# Fitting a nanobody to a DUF4325 domain

This site on a DUF4325 domain-containing protein from Eubacteriales poses a mixed chemical problem. Its loops and helices place polar side chains and exposed backbone beside hydrophobic groups, so a binder must cover the greasy surfaces while replacing the hydrogen bonds that polar groups make with water.

Target sequence: MMDNSIVLEFDKSIPNLAGYEYGVSIYEEQIKGKLDISKNFEIEFPDYIEMIASSFVQGLFSDIVNQIGLANTESRLTIKAATLDIAESIKRKL

Starting nanobody: EVQLVESGGGLVQAGGSLRLSCAASGFIFSINTMYWYRQAPGKEREWVAAIESDGTTDYADSVKGRFTISRDNSKNTVYLQMNSLKPEDTAVYYCNVQVLRPGLRPEAYWGQGTQVTVSS

Computed backbone of the complex, before any changes:
Amino acid sequence: MMDNSIVLEFDKSIPNLAGYEYGVSIYEEQIKGKLDISKNFEIEFPDYIEMIASSFVQGLFSDIVNQIGLANTESRLTIKAATLDIAESIKRKL
Amino acid sequence: EVQLVESGGGLVQAGGSLRLSCAASGFIFSINTMYWYRQAPGKEREWVAAIESDGTTDYADSVKGRFTISRDNSKNTVYLQMNSLKPEDTAVYYCNVQVLRPGLRPEAYWGQGTQVTVSS
């Protein structure tokens, strides 16, 4: 298995990806322990996601940043999203 | 109780401008991201703009360069300045916030909306 990648899933009854603690809960439920962060890794946001608040991104990546640092997180992380603009927007909020 | 009250909608000619306001209460405004959504007749509600607690903004592609979201934390109010309006901007505009509650699950709150009608 060379696929070091996660596709995130969200409860559509919650309209916005916002809130630090919500970000942490998604990380713990869907990412923690499922990626090798010593290598390049990928996180994919479903195509219906158009906007993500910086507080959510901070919570989502907080444990990874604590473990490997911001510079390594930025260099190892690829974000996939509906468009390249959305993916860049998410990555800028690290 | 969380309350969001939109105002400032109306009828305007294409090319015109309107400024919407959303007065907020019942939550800590200054730390929450505020959103504008809109819903045109017969269509699903769509995201328009967001403004984060630090002032960072983002916009749907259809409104970039024409709409500006802003906030005044001293008045617990978020604004949407709409310029170069087009008939396709005709919709009910909703203010929205997603507030974290004790017990983990975020809750979304919506205003009742303000009608914007853009005539050609």

Numbering runs sequentially along each chain and follows no antibody scheme. All structures and outcomes are computed, not measured, with each effect judged by comparing predicted interfaces.

Initially, the nanobody's CDR3 lies along target Ile14, Pro15 and Asn16, while CDR2 meets target Met51, Ala53 and Ser54. Each round modifies the parent sequence, meaning the best design so far.

## Round 1

Changing Asn96 to Leu, Leu100 to Thr and Arg105 to Asn ranks lower. In the parent, these CDR3 residues respectively hydrogen-bond to target Asn16, rest on Gly19 and form a salt bridge with Asp11. The variant cannot be placed reliably, so which loss matters is unclear.

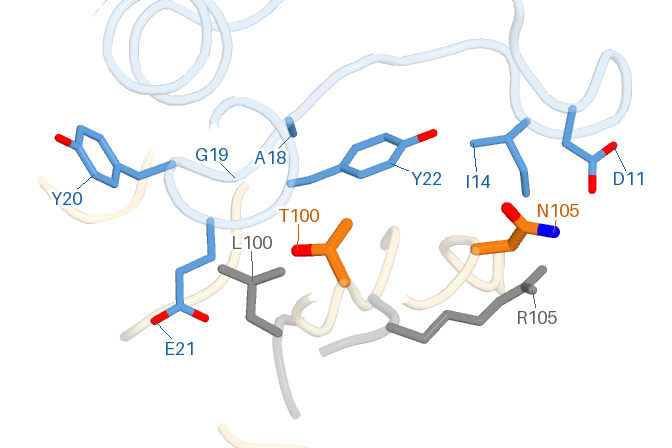
Leu100 to Thr and Arg105 to Asn near target Asp11, Ile14 and Gly19, with old side chains gray, new ones orange and target residues blue. These views use one predicted model apiece and draw its polar contacts as dashes; the text counts only contacts that most of the models share.

## Round 2

Glu52 to Arg, in CDR2, is disfavored by the calculation. The glutamate hydrogen-bonds to both the backbone and side chain of target Ser54. Arginine's side chain cannot accept such bonds, a plausible explanation, although the variant's binding geometry is uncertain.

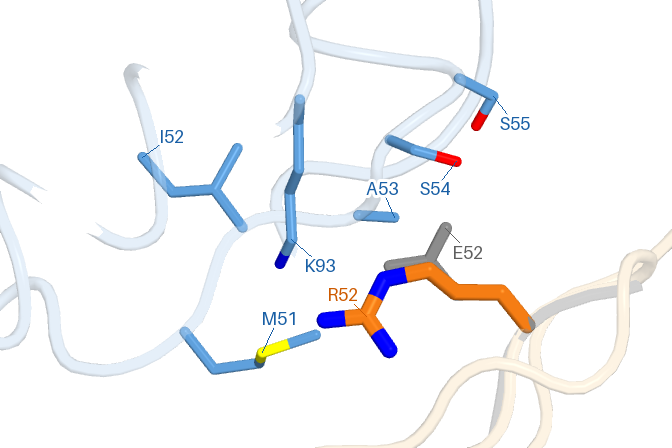
Glu52 to Arg, overlaid on the parent's pose, beside target Ala53, Ser54 and Ser55.

## Round 3

With Asp58 to Thr, the nanobody is predicted to bind worse. This CDR2 aspartate lies against target Met51. Threonine removes the charge and branches closer to the backbone, but without a dependable pose the cause remains open.

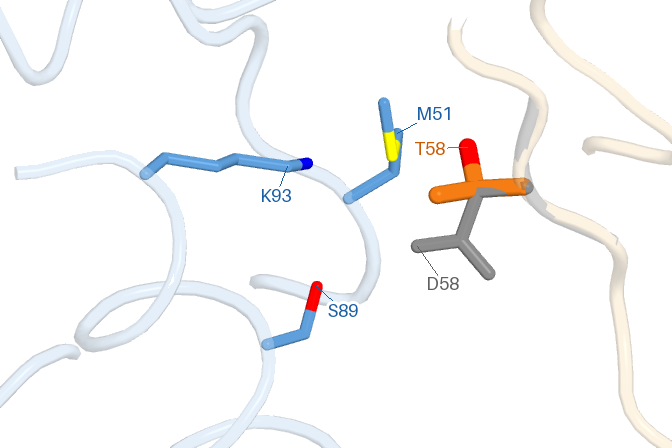
Asp58 to Thr, overlaid on the parent's pose, near target Met51, Ser89 and Lys93.

## Round 4

Pro106 to Ile is computed to be unfavorable. The proline sits against target Ile14 and Tyr22, and its ring may also hold CDR3 in shape. No trustworthy arrangement emerges for the variant, and the starting design remains the parent.

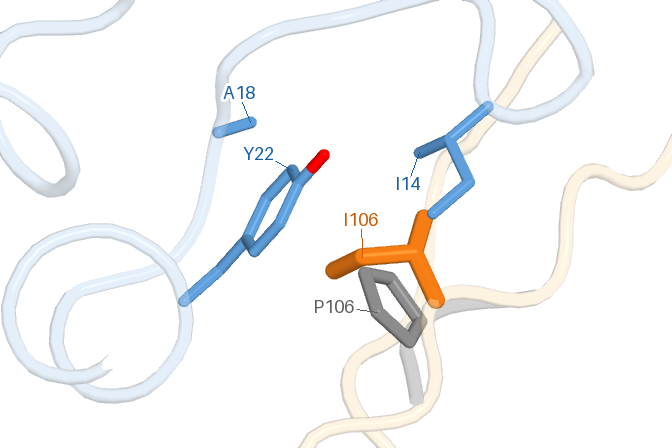
Pro106 to Ile, overlaid on the parent's pose, near target Ile14 and Tyr22.

## Round 5

Together, Glu52 to Trp and Leu100 to Thr rank lower. They remove the carboxylate that bonds to target Ser54 and shorten the side chain covering Gly19. Either could matter, and the modelled complex is too uncertain to distinguish them.

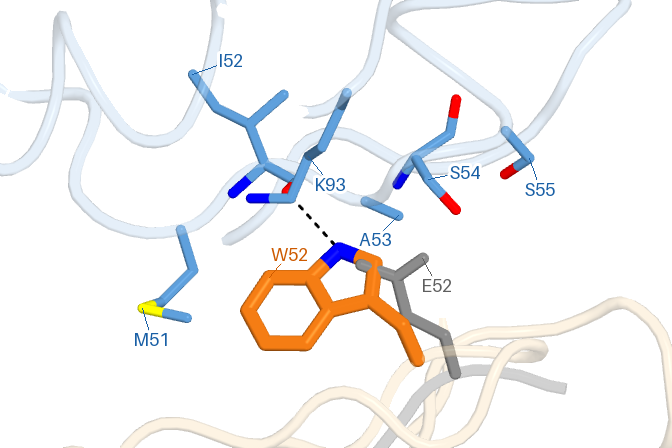
Glu52 to Trp beside target Ala53, Ser54 and Ser55.

## Round 6

Thr56 to Ile, Arg105 to Lys and Ala108 to Tyr are jointly predicted to stabilize the complex, and all are carried forward. In CDR3, Ala108 touches only target Pro15, whereas tyrosine spans Ile14, Pro15 and Asn16 and hydrogen-bonds to the Asn16 backbone. Binder Ile56 just grazes target Ser54, and Lys105 gives up arginine's contacts with target Asp11 and Ile14.

Elsewhere, binder Gln98 moves its hydrogen bond from the backbone of target Asn16 to that of Ala18, while binder Tyr35 and Glu52 gain bonds to target Asn16 and Ser55, respectively. Tyr108 makes the most new contact, but its contribution is not isolated.

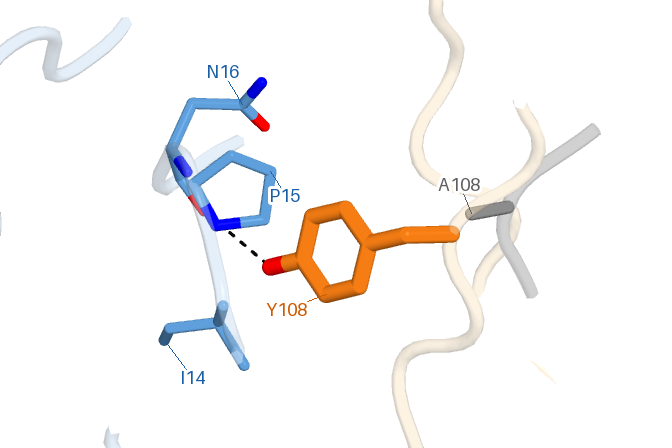
Ala108 to Tyr beside target Ile14, Pro15 and Asn16.

## Round 7

Combining Tyr35 to Leu, Asp58 to Gly and Leu100 to Tyr is disfavored. Leu35, in CDR1, still touches target Asn16 and Met51 but loses the hydrogen bond to Asn16. Glycine removes the salt bridge that Asp58 now makes with target Lys93. Tyr100 reaches target Glu21 as well as Tyr22, so the polar losses may outweigh this added packing.

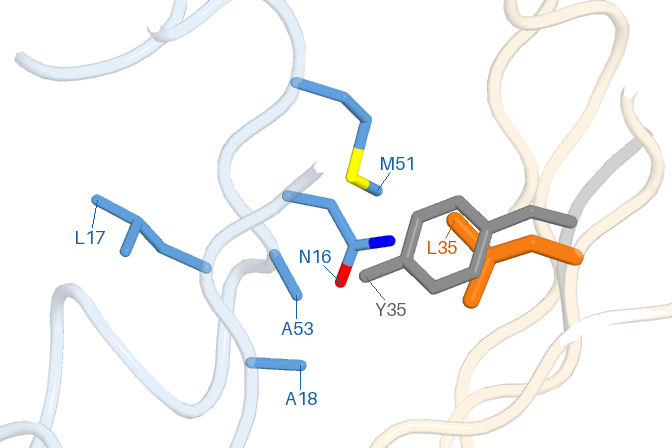
Tyr35 to Leu near target Asn16 and Met51.

## Round 8

Asn32 to His with Leu100 to Asn ranks higher and becomes the parent sequence. Neither residue at CDR1 position 32 makes a lasting target contact. Asn100 only skims target Ala18, Gly19 and Tyr22, where leucine leans on Tyr22, and binder Tyr35 loses its hydrogen bond to target Asn16. These contacts do not explain the gain.

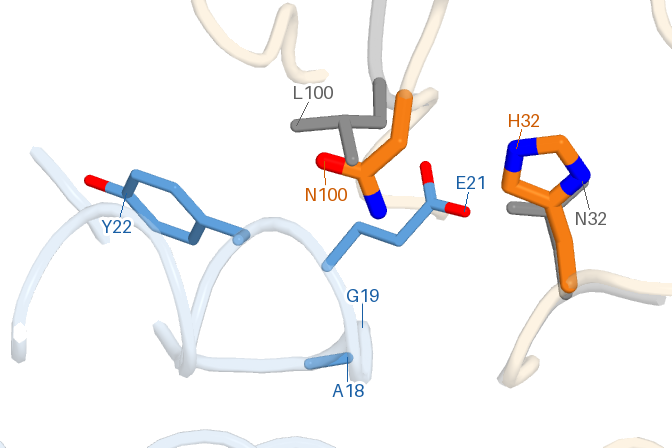
Leu100 to Asn and Asn32 to His, with target Ala18, Gly19 and Tyr22.

## Round 9

Glu52 to Tyr is predicted to destabilize the complex greatly. The parent's glutamate bonds to the target's Ser54 hydroxyl and the backbone of Ser54 and Ser55. A bulky, neutral phenol probably cannot reproduce that network, and the variant has no well-defined placement.

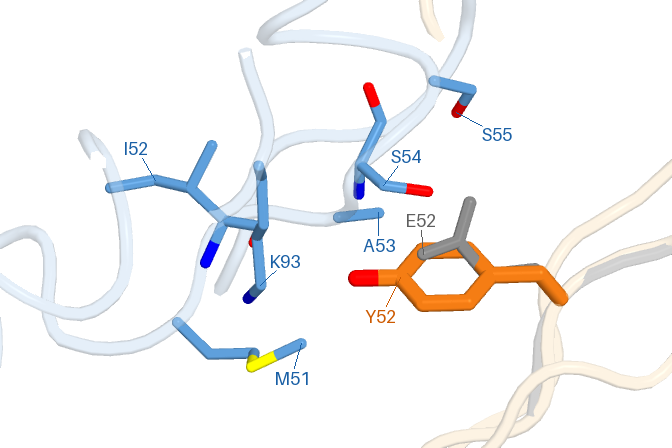
Glu52 to Tyr, overlaid on the parent's pose, near target Ser54 and Ser55.

## Round 10

The variant with Asn100 to Leu, Pro102 to Arg and Tyr108 to Asn ranks far lower. Asn108 hardly reaches target Ile14, Pro15 and Asn16 and loses the backbone hydrogen bond, while binder Tyr37 loses its bond to target Pro15. Leu100 touches target Gly19, and position 102 stays out of steady contact. Removing the aromatic cover is a plausible cost, though the changes are not separated.

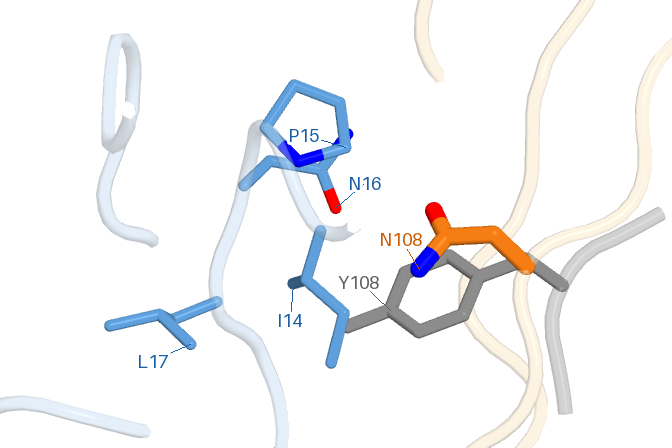
Tyr108 to Asn beside target Ile14, Pro15 and Asn16.

## Round 11

Tyr35 to Ile is favored by the calculation and is kept. Both side chains contact target Asn16 and Met51. Nearby, binder Thr33 gains contact with target Ala18, and Glu52 shifts its packing from target Ala53 and Ser54 to Ser55. A compact hydrophobic residue may let its neighbors settle more comfortably.

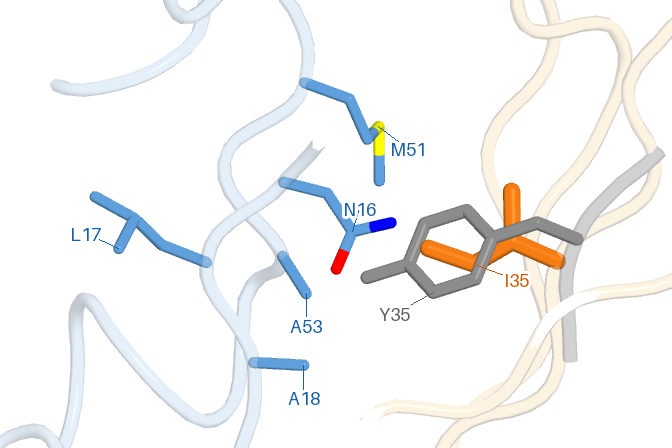
Tyr35 to Ile near target Asn16, Ala18 and Met51.

## Round 12

Tyr108 to Trp leaves the ranking essentially unchanged, so tyrosine stays. Tryptophan also covers target Ile14 and Pro15 and bonds to the Asn16 backbone, while trading packing against Asn16 for a side-chain hydrogen bond. Either aromatic residue with a hydrogen-bond donor seems to suit this loop.

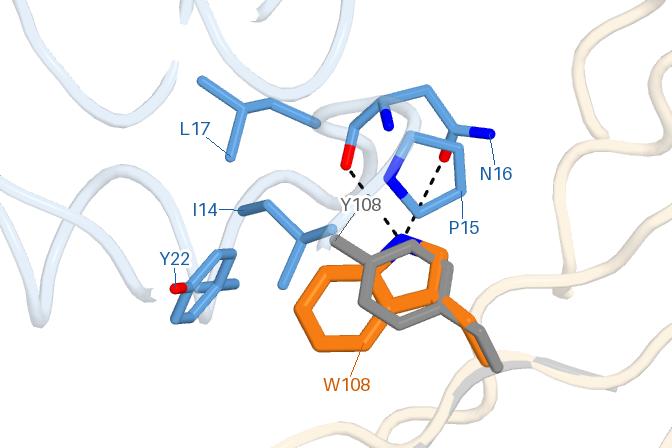
Tyr108 to Trp beside target Ile14, Pro15 and Asn16.

## Round 13

Ile35 to Asn plus Ile56 to Leu is computed to be unfavorable. Asn35 retains only faint contact with target Asn16 and Met51, and binder Thr33 loses target Ala18. Leu56 brushes target Ser54 much as isoleucine does, making poorer packing at position 35 the likelier cause.

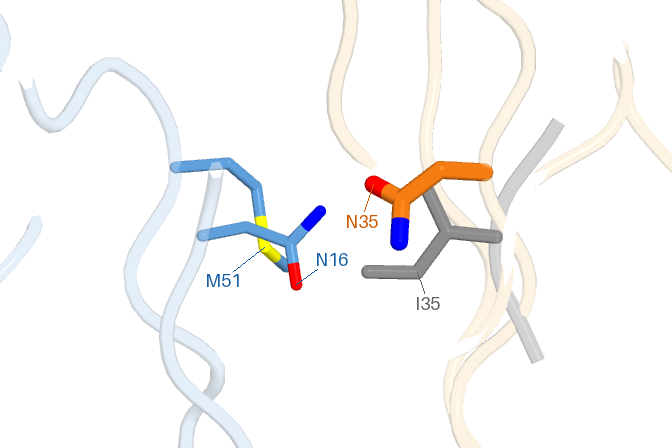
Ile35 to Asn with target Asn16 and Met51.

## Round 14

With Ile35 to Ser and Asp58 to Glu, predicted binding is much worse. The small serine scarcely reaches target Asn16 and Met51. Glu58 preserves the salt bridge to target Lys93 and adds a hydrogen bond to Ser89. That extra bond apparently cannot offset the lost hydrophobic packing, although the longer acid may carry its own cost.

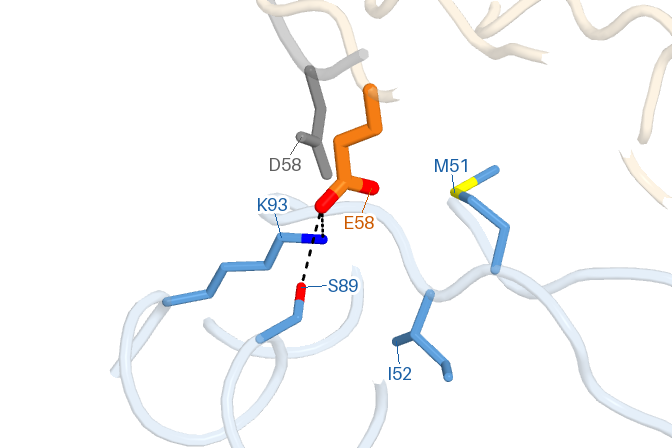
Asp58 to Glu near target Ser89 and Lys93.

## Round 15

Asp58 to His and Tyr108 to Phe together are strongly disfavored. They remove the charge that pairs with target Lys93 and the hydroxyl available to bond to the Asn16 backbone. Both losses could contribute, but the variant yields no reliable complex to inspect.

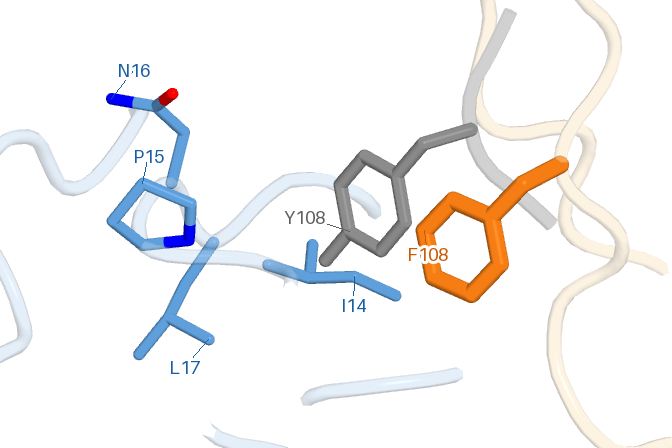
Tyr108 to Phe beside target Ile14, Pro15 and Asn16.

## Round 16

Ile31 to Leu with Asn100 to Tyr is predicted to bind better, and both enter the parent sequence. Position 31, in CDR1, has no persistent target contact before or after. Position 100 exchanges a hydrogen bond to the target's Ala18 backbone for packing against Glu21 and Tyr22 and a bond to Ser25.

Tyrosine's reach and hydroxyl seem suited to this helix, though Leu31 could help indirectly. Tyr100 also appears in the lower-ranked round 7, a reminder that accompanying changes can obscure a residue's value.

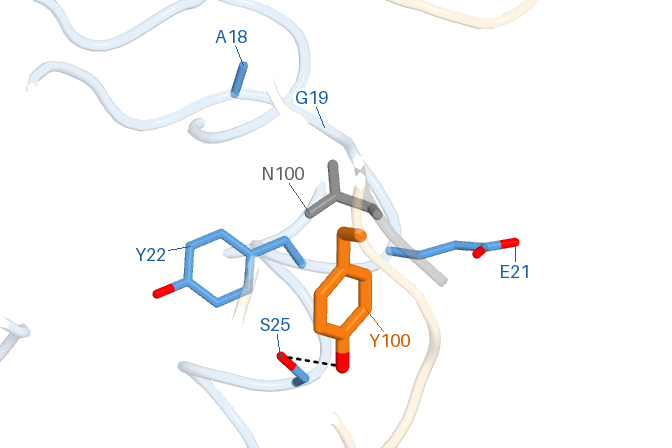
Asn100 to Tyr near target Glu21, Tyr22 and Ser25.

## Round 17

Glu52 to Pro, Asn96 to Thr and Gln98 to Leu rank far lower as a set. The original residues' hydrogen bonds all disappear: to target Ser54 and Ser55, to Asn16, and to the Ala18 backbone, respectively. Leu98 finds target Ile14, Leu17 and Tyr22, but this greasy contact seems a poor substitute for the polar network.

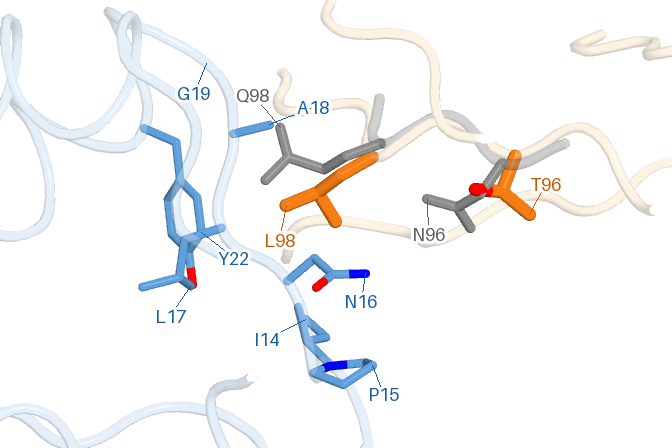
Gln98 to Leu and Asn96 to Thr near target Ile14, Asn16, Ala18 and Tyr22.

## Round 18

Pairing Ile56 to Leu with Asp58 to Ser is predicted to destabilize the complex. Position 56 still only grazes target Ser54, while Ser58 loses the salt bridge to target Lys93 and merely brushes Met51. Binder Thr33 and Ile35 also lose contacts, so the missing charge may unsettle the surrounding fit.

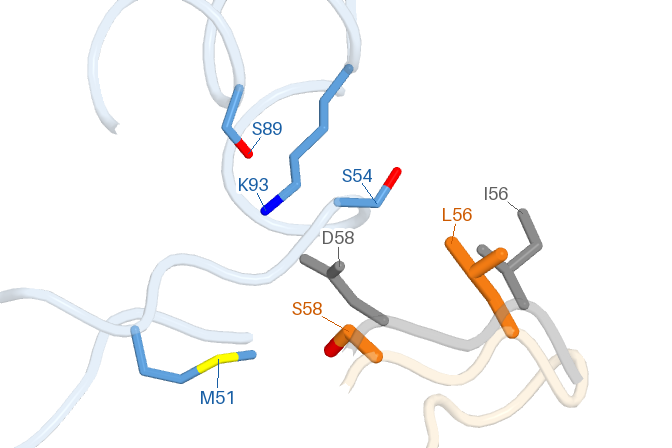
Asp58 to Ser and Ile56 to Leu near target Met51, Ser54 and Lys93.

## What this target wants from a binder

The best design comes from round 16 and ranks far higher than the start. It carries Ile31 to Leu, Asn32 to His, Tyr35 to Ile, Thr56 to Ile, Leu100 to Tyr, Arg105 to Lys and Ala108 to Tyr.

Final nanobody: EVQLVESGGGLVQAGGSLRLSCAASGFIFSLHTMIWYRQAPGKEREWVAAIESDGITDYADSVKGRFTISRDNSKNTVYLQMNSLKPEDTAVYYCNVQVYRPGLKPEYYWGQGTQVTVSS

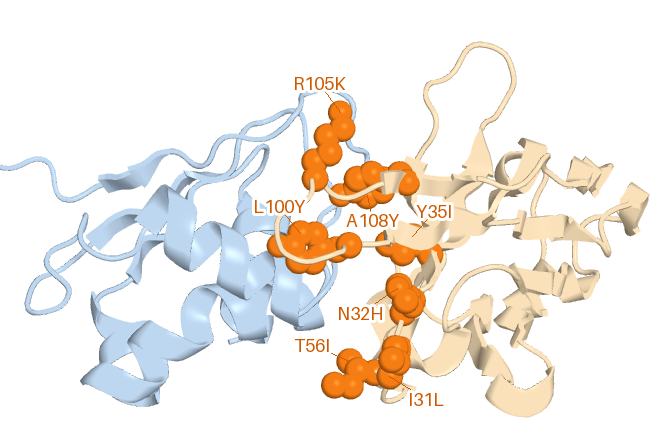
The final complex, with the target pale blue, the binder pale orange and side chains that differ from the start as orange spheres.

The predictions favor close packing supported by specific polar contacts. On the binder, they prefer tyrosine or tryptophan at 108 over target Ile14, Pro15 and Asn16, isoleucine at 35 against target Asn16 and Met51, and proline at 106 against target Tyr22. Tyrosine at 100 fits the neighboring helix, though it is never tested alone. Framework residues Tyr37, Trp47 and Trp110 add packing but are never varied.

For polar contacts, the calculations favor binder Glu52 facing target Ser54 and Ser55, and Asp58 facing target Lys93. Every variant replacing either ranks lower. Binder Asn96 and Gln98 supply hydrogen bonds to target Asn16 and Ala18, although their support comes only from combined changes. On this computed evidence, avoid removing those acids, putting small polar residues at 35 or 108, or trading the hydrogen-bond network for hydrophobic contact.